# Editing a minibinder against Cmr5

A tryptophan on one of the target's helices, met by both a loop and a strand of the starting binder, was the most distinctive residue of this site. The target was the CRISPR type III-B/RAMP module-associated protein Cmr5 from a Clostridiales bacterium, and the design was an 83-residue minibinder. All structures and binding effects here were model predictions, and experiments might show otherwise.

Target sequence: MTAGEAGTKKRRLTRTQRRAETAWSKVLAVRDRGRRGEPADYKVLAKRFPALLHGSGLCQAVAFVQKKAQDKAVFRTYLEDLAAVMGLDDRAALEEKSRRAPLGSYLRLSREALEAATWLCRYSEALLPDDSAGSGGGDGP

Starting binder: SVTYENDKYTVKIEPIEKDGKKFIRAIAVFDKDVEDIDFYAQEVLSKALNYASQLGYKVGSNLSFDIEETESGIIYRVDIEVQ

Modelled complex:
Amino acid sequence: MTAGEAGTKKRRLTRTQRRAETAWSKVLAVRDRGRRGEPADYKVLAKRFPALLHGSGLCQAVAFVQKKAQDKAVFRTYLEDLAAVMGLDDRAALEEKSRRAPLGSYLRLSREALEAATWLCRYSEALLPDDSAGSGGGDGP
Amino acid sequence: SVTYENDKYTVKIEPIEKDGKKFIRAIAVFDKDVEDIDFYAQEVLSKALNYASQLGYKVGSNLSFDIEETESGIIYRVDIEVQ
């Protein structure tokens, strides 16, 4: 069993692979199981969230999405997926840590959130539709 | 196929076929001391997805990653199923 340098390096590379695979799985689920309009809404949020982090910080970005999630479940799904890609237990853990983490932990958490959000953004761009027309197009077979 | 090179990595992206399915494969080599491996891995993925789109493919359900350190650098491979 290896330790020290090899263990630290392998742990970093394994984390990158796990994040990529988790983000793929989550966005694929949105594509395949999302209700009408939800994949497009998810895509819009996933593309916007990295900029929300940069402009407002993690706590405010999460709070913004929490407010929208009261009305649409897909935004709750986004926070759940973000937490999962970050390796947190669940959405509640992300929400709590974004409010309560000490400064050093908060900065690390914010960096990890940005990395996770960027995976979700990249996959959302590739897998999800841009917009579903509510009139006409949505009524098609 | 297409190749991209900059001061952080070199990547080759090409269509492949395995098990009767089509994939876009990207193989990138990063320096051993790359600071932001996650960021550059995401860039490589984005280039592979753009290549798939430029060829007119739809992205399928299967994805395969492998990332490991070697004597010459960190090697990152991603296979994206396409249709």

That tryptophan was Trp24. The binder's first helix lay against target Trp119, Tyr123 and Ala126, while its fourth strand ran from Trp24 past target Gln17 and Leu13 to Lys9. Each round edited the template, meaning the best design so far, and was compared with it.

## Round 1: Asn62Gly and Ile67Leu

Binder Asn62, in a loop, only grazed target Trp24, while Ile67, on the fourth strand, rested against target Leu13. With both edits, predicted binding was essentially unchanged, and the template was kept. Gly62 remained marginal, and Leu67 met target Thr16 instead. Binder Asp38 also shifted its packing from target Trp119 to Thr16, so gains and losses may have balanced.

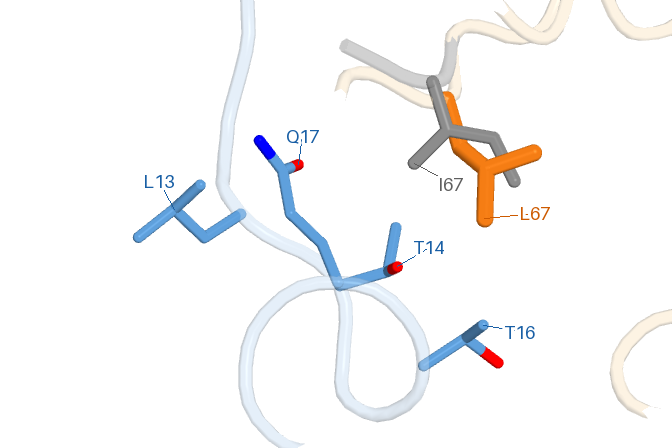
Ile67Leu with target Leu13, Thr16 and Gln17, showing the old side chain in gray, the new in orange and target residues in blue. Throughout, dashed lines are the polar contacts of just the one model drawn; the description keeps to bonds found in a majority of the models.

## Round 2: Leu63Asp

Binder Leu63, on the fourth strand, lay against target Trp24. Aspartate there greatly reduced predicted binding, and the edit was dropped. No reliable bound structure emerged, but burying a carboxylate against an indole ring would probably be costly.

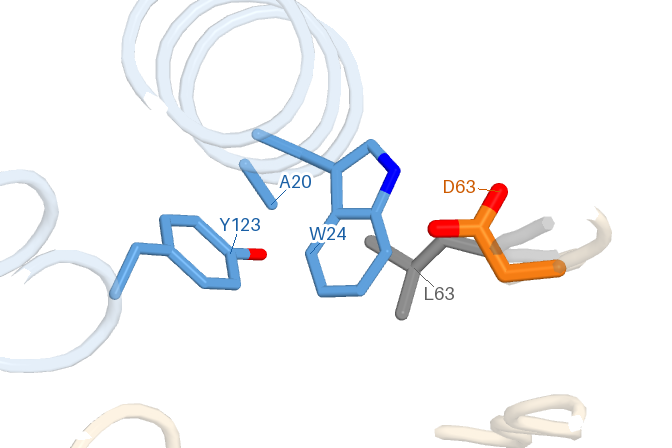
Leu63Asp, laid onto the template's pose, with target Ala20, Trp24 and Tyr123.

## Round 3: Leu63Tyr

The same leucine beside target Trp24 became tyrosine. Predicted binding was again sharply reduced, and leucine stayed. The binder could not be placed with confidence. Together, the two variants suggested a need for a nonpolar side chain of moderate size.

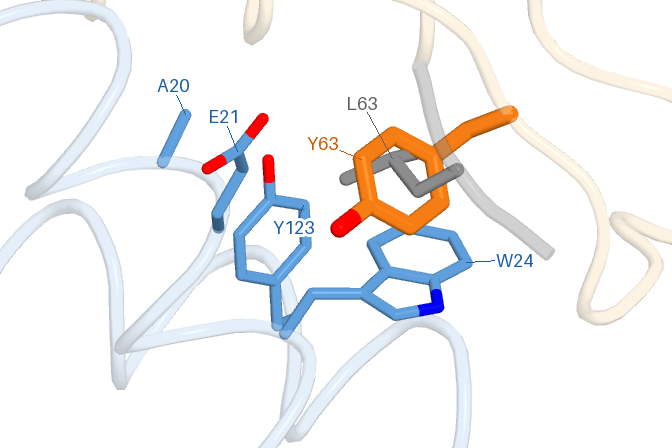
Leu63Tyr with target Ala20, Glu21, Trp24 and Tyr123.

## Round 4: Leu49Tyr and Glu69Asp

Binder Leu49, on the first helix, touched target Ala126, and Glu69, on the fourth strand, formed a salt bridge with target Lys9. The pair of edits caused a large reduction in predicted binding and was discarded. The pose was uncertain. Tyrosine may have crowded the helix contact, or the shorter aspartate may have reached Lys9 poorly, but neither edit was tested alone.

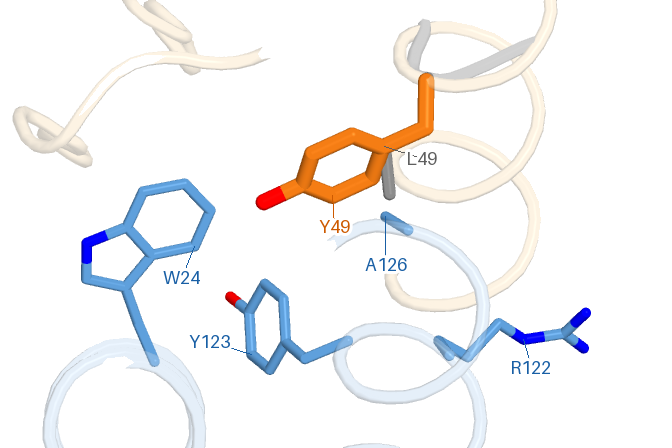
Leu49Tyr, laid onto the template's pose, with target Trp24, Tyr123 and Ala126.

## Round 5: Ser61Leu

Binder Ser61, in a loop, hydrogen-bonded through its backbone to target Trp24. Leucine reduced predicted binding and was not kept. No dependable contacts could be read, although a small side chain may have suited this loop better.

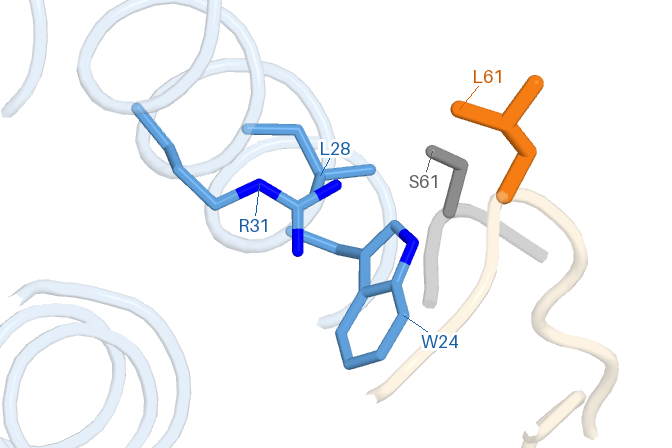
Ser61Leu with target Trp24, Leu28 and Arg31.

## Round 6: Asp38Tyr

Binder Asp38, on the first helix, formed a salt bridge with target Arg19 and both touched and hydrogen-bonded to Trp119, but sat near the like charge of Glu115. Tyrosine left predicted binding about the same, so the template stood. Tyr38 leaned on Glu115, while binder Ala41 lost contact with Trp119. Relief of charge repulsion may have offset the lost bonds.

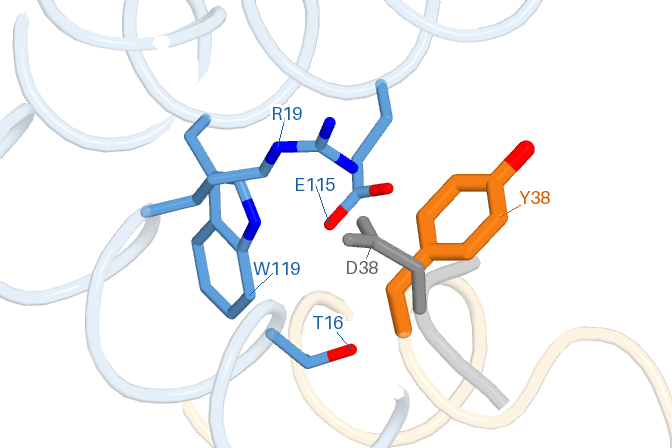
Asp38Tyr with target Thr16, Arg19, Glu115 and Trp119.

## Round 7: Ile67Arg

Arginine replaced binder Ile67, the strand residue resting on target Leu13. Predicted binding was strongly reduced, and isoleucine was retained. The model found no convincing pose. Since leucine had been tolerated in round 1, the position probably favored an aliphatic side chain over a long, charged one.

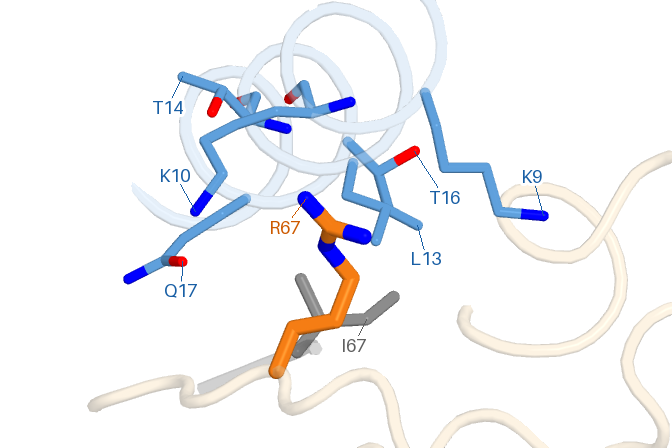
Ile67Arg, laid onto the template's pose, with target Lys9, Leu13, Thr16 and Gln17.

## Round 8: Leu49Ile

Binder Leu49, against target Ala126, was exchanged for its isomer. This reduced predicted binding, and the edit was set aside. The complex was too uncertain to interpret, but isoleucine branches nearer the backbone and may have fitted this helical position less well.

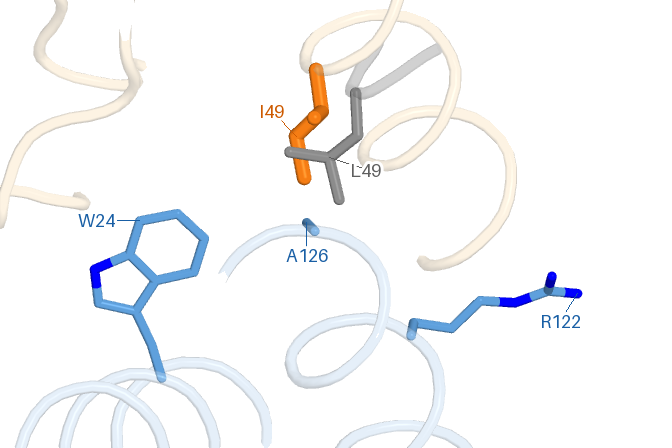
Leu49Ile with target Trp24, Arg122 and Ala126.

## Round 9: Phe65Pro

Binder Phe65, on the fourth strand, covered target Gln17 and Ala20 and made a backbone hydrogen bond to Gln17. With proline, predicted binding was reduced, and the template was kept. No trustworthy pose resulted. Proline lacks a backbone amide hydrogen and probably disturbed the strand.

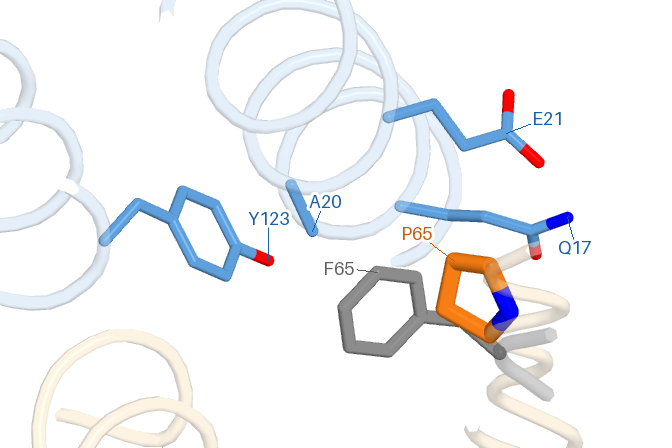
Phe65Pro with target Gln17, Ala20, Glu21 and Tyr123.

## Round 10: Val59Asp

Binder Val59, in a loop, nestled against target Trp24 and Leu127, with its backbone bonded to Arg31. Aspartate brought a steep reduction in predicted binding and was rejected. The binder's placement was unresolved, plausibly because a charge had entered a hydrophobic patch.

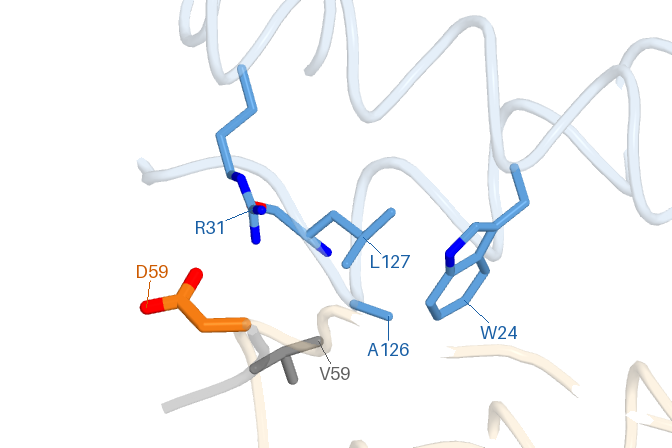
Val59Asp with target Trp24, Arg31 and Leu127.

## Round 11: Val59Glu and Phe65His

These edits replaced binder Val59, beside target Trp24 and Leu127, and binder Phe65, over target Gln17 and Ala20. Predicted binding was greatly reduced, and neither was kept. No reliable pose was available. A second acid at position 59 echoed round 10, although the more polar histidine may also have contributed.

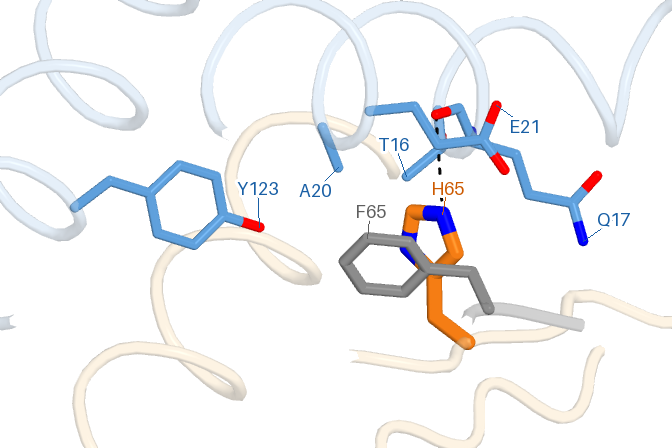
Phe65His with target Gln17, Ala20, Glu21 and Tyr123.

## Round 12: Asn62His and Ile74Arg

Binder Asn62 brushed target Trp24, and Ile74, on the fifth strand, contacted target Lys9 and Leu13. Together the edits reduced predicted binding and were dropped. The bound arrangement was uncertain. Arginine may have been unwelcome near target Lys9 and Arg12, but its effect could not be separated from that of the histidine.

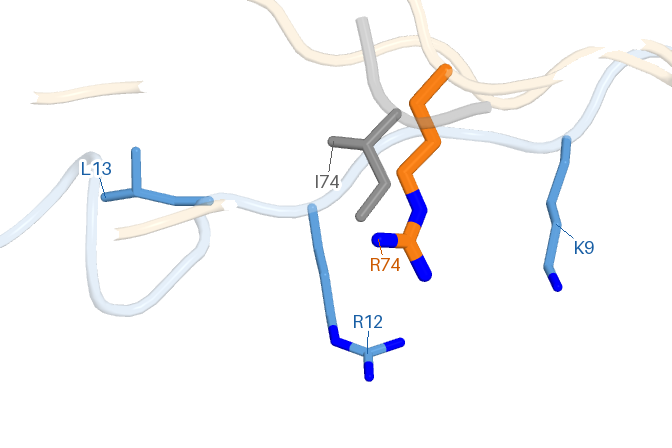
Ile74Arg with target Lys9, Arg12 and Leu13.

## Round 13: Asp66Asn

Binder Asp66, on the fourth strand, made only glancing contact with target Gln17. Asparagine improved predicted binding, and this design became the template. Asn66 remained peripheral, while binder Asp38 gained packing against target Thr16. Removing a negative charge may have helped, but the contacts did not clearly explain the gain.

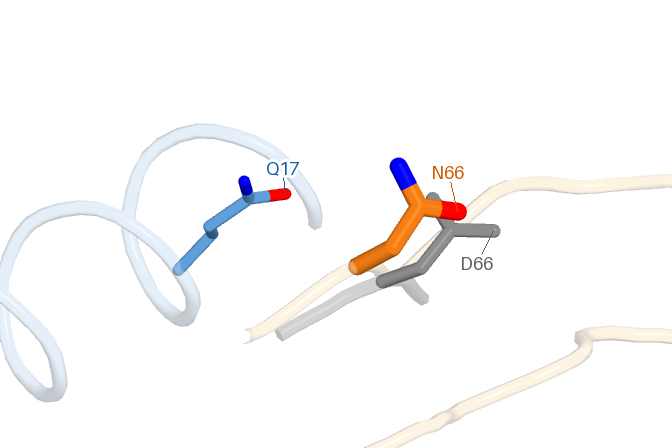
Asp66Asn with target Gln17.

## Round 14: Lys32Thr

Binder Lys32, in a loop, made a backbone hydrogen bond to target Lys9. Predicted binding was effectively unchanged by threonine, which was not adopted. Thr32 kept the same bond, suggesting that this contact depended little on the side chain.

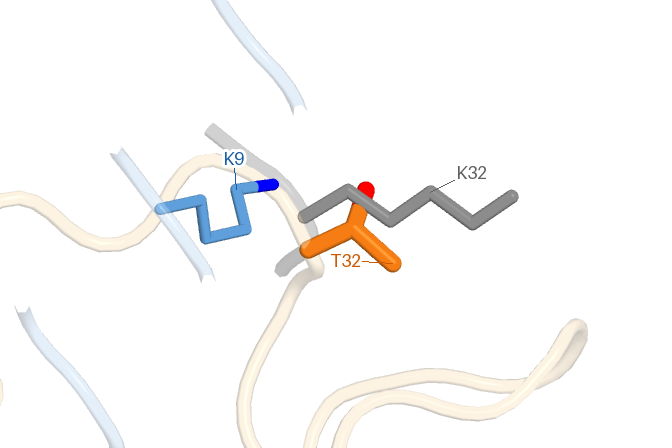
Lys32Thr with target Lys9.

## Round 15: Ser61Glu

In this template, binder Ser61 touched target Leu28 and hydrogen-bonded to Arg31, besides its backbone bond to Trp24. Glutamate reduced predicted binding, so serine stayed. Of those contacts Glu61 kept only the backbone bond, and it lay near the like charge of target Asp32. Binder Gly60 lost a backbone bond to Arg31, although binder Gln42 gained a hydrogen bond to target Arg122. As with leucine, a larger side chain probably fitted poorly, here with added repulsion.

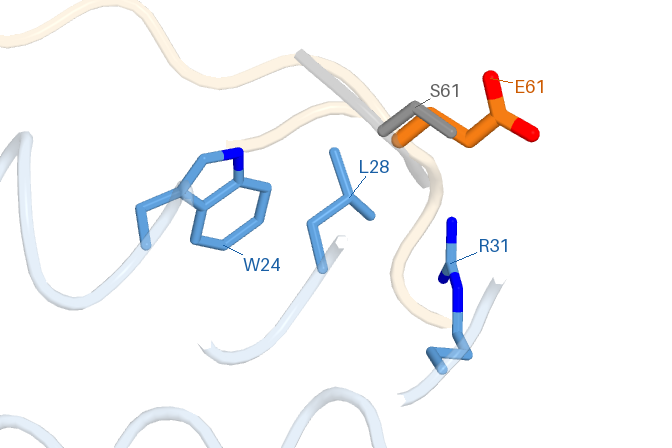
Ser61Glu with target Trp24, Leu28 and Arg31.

## Round 16: Gln42Ala and Phe65Leu

Binder Gln42, on the first helix, bonded to the backbone of target Glu115 and touched Thr118 and Trp119. Binder Phe65 contacted target Gln17, Ala20, Glu21 and Trp119 in this template. Predicted binding improved, and both edits were carried forward.

Ala42 sat against target Trp119 and Arg122, while Leu65 kept the phenylalanine's contacts except Trp119. Binder Ile37 lost its packing on target Leu13, and binder Ser46 and Gly60 lost hydrogen bonds to target Arg122 and Arg31, respectively. Smaller side chains may have let the surfaces settle more comfortably, but neither edit could be credited alone.

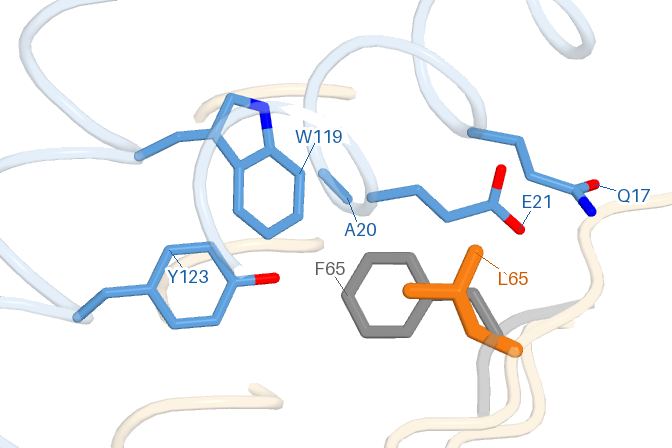
Phe65Leu with target Gln17, Ala20, Glu21 and Trp119.

## Round 17: Leu45Met

Binder Leu45, on the first helix, rested on target Tyr123. Methionine greatly improved predicted binding and joined the template. Met45 had the same partner, so no new contact explained the gain. Its flexible chain and polarizable sulfur may have fitted the aromatic ring better.

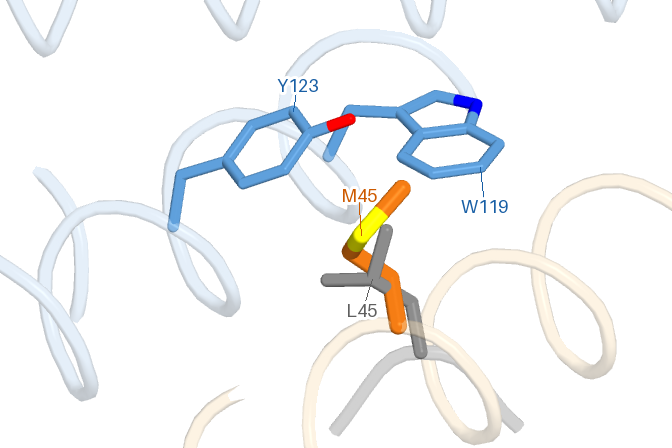
Leu45Met with target Trp119 and Tyr123.

## Round 18: Ser46Asp and Leu49Met

On the binder's first helix, Ser46 touched target Arg122, and Leu49 now contacted target Trp24, Tyr123 and Ala126. Predicted binding was sharply reduced, and both edits were discarded. Asp46 formed a salt bridge with Arg122 but approached target Glu125, while Met49 lost Trp24. Binder Met45 gained contact with target Trp119, and binder Ser61 a hydrogen bond to target Arg31. Repulsion, lost tryptophan packing or both may have outweighed these additions.

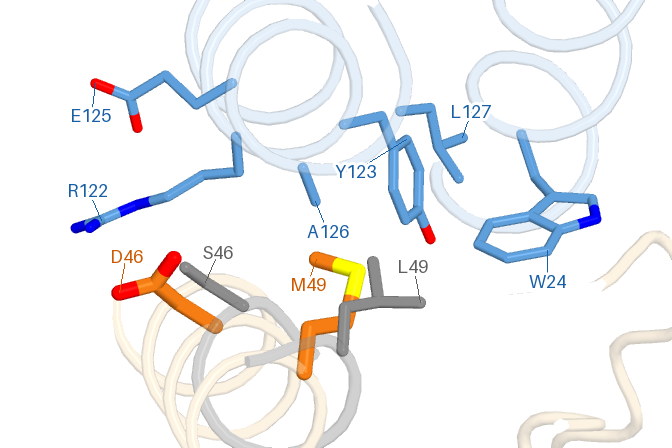
Ser46Asp and Leu49Met with target Trp24, Arg122, Tyr123, Glu125 and Ala126.

## Round 19: Glu69Lys

This edit reversed the charge of binder Glu69, which lay against target Lys9 and formed a salt bridge with it. Predicted binding was about unchanged, and glutamate was retained. Lys69 placed a like charge near Lys9, while binder Met45 gained contact with target Trp119. The salt bridge probably contributed little.

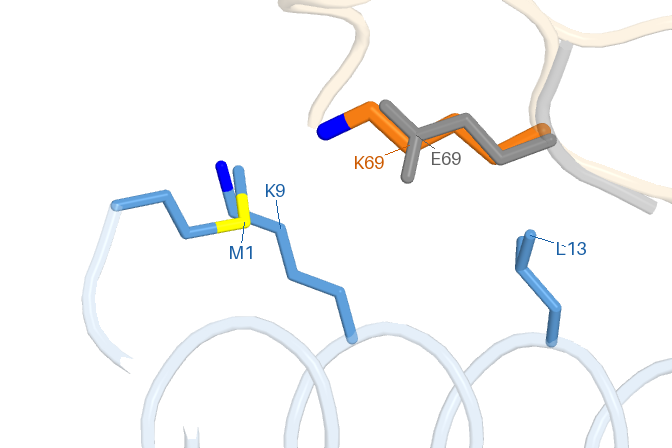
Glu69Lys with target Met1, Lys9 and Leu13.

## The design with Gln42Ala, Leu45Met, Phe65Leu and Asp66Asn

The template from round 17 was the best design overall. Its predicted binding was greatly improved over the start, and its interface was modelled with confidence.

Final binder: SVTYENDKYTVKIEPIEKDGKKFIRAIAVFDKDVEDIDFYAAEVMSKALNYASQLGYKVGSNLSLNIEETESGIIYRVDIEVQ

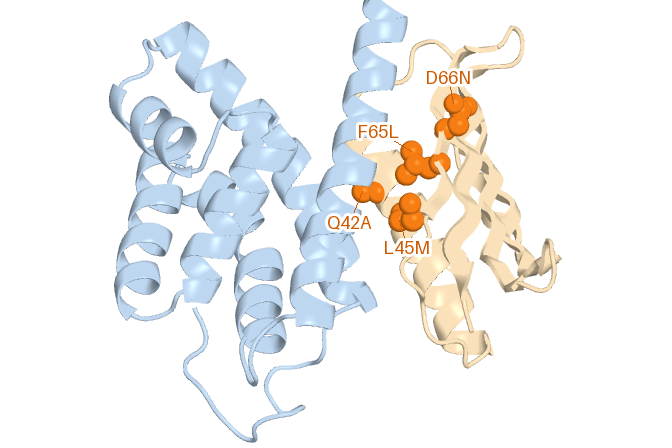
The final complex, with the target in pale blue, the binder in pale orange and side chains that differ from the start as orange spheres.

## What the predictions favored

The predictions favored aliphatic side chains around target Trp24, supplied by binder Leu49, Val59 and Leu63, with a small serine at position 61. Every design that altered one of these had reduced predicted binding. On the binder's first helix, methionine was preferred at position 45, against target Tyr123. Alanine at 42, against target Trp119, and leucine at 65, over target Gln17 and Ala20, were favored as a pair. Nonpolar residues at binder positions 67 and 74 appeared to suit target Leu13, and neutral asparagine was preferred to aspartate at 66.

Salt bridges seemed less important, since those of binder Asp38 and Glu69 could each be lost with little predicted effect. The predictions argued against charges at binder positions 59, 63 and 67, tyrosine at 63, larger residues at 61 and proline at 65. Aspartate at 46 and arginine at 74 were also suspect, although each was tested only alongside another edit.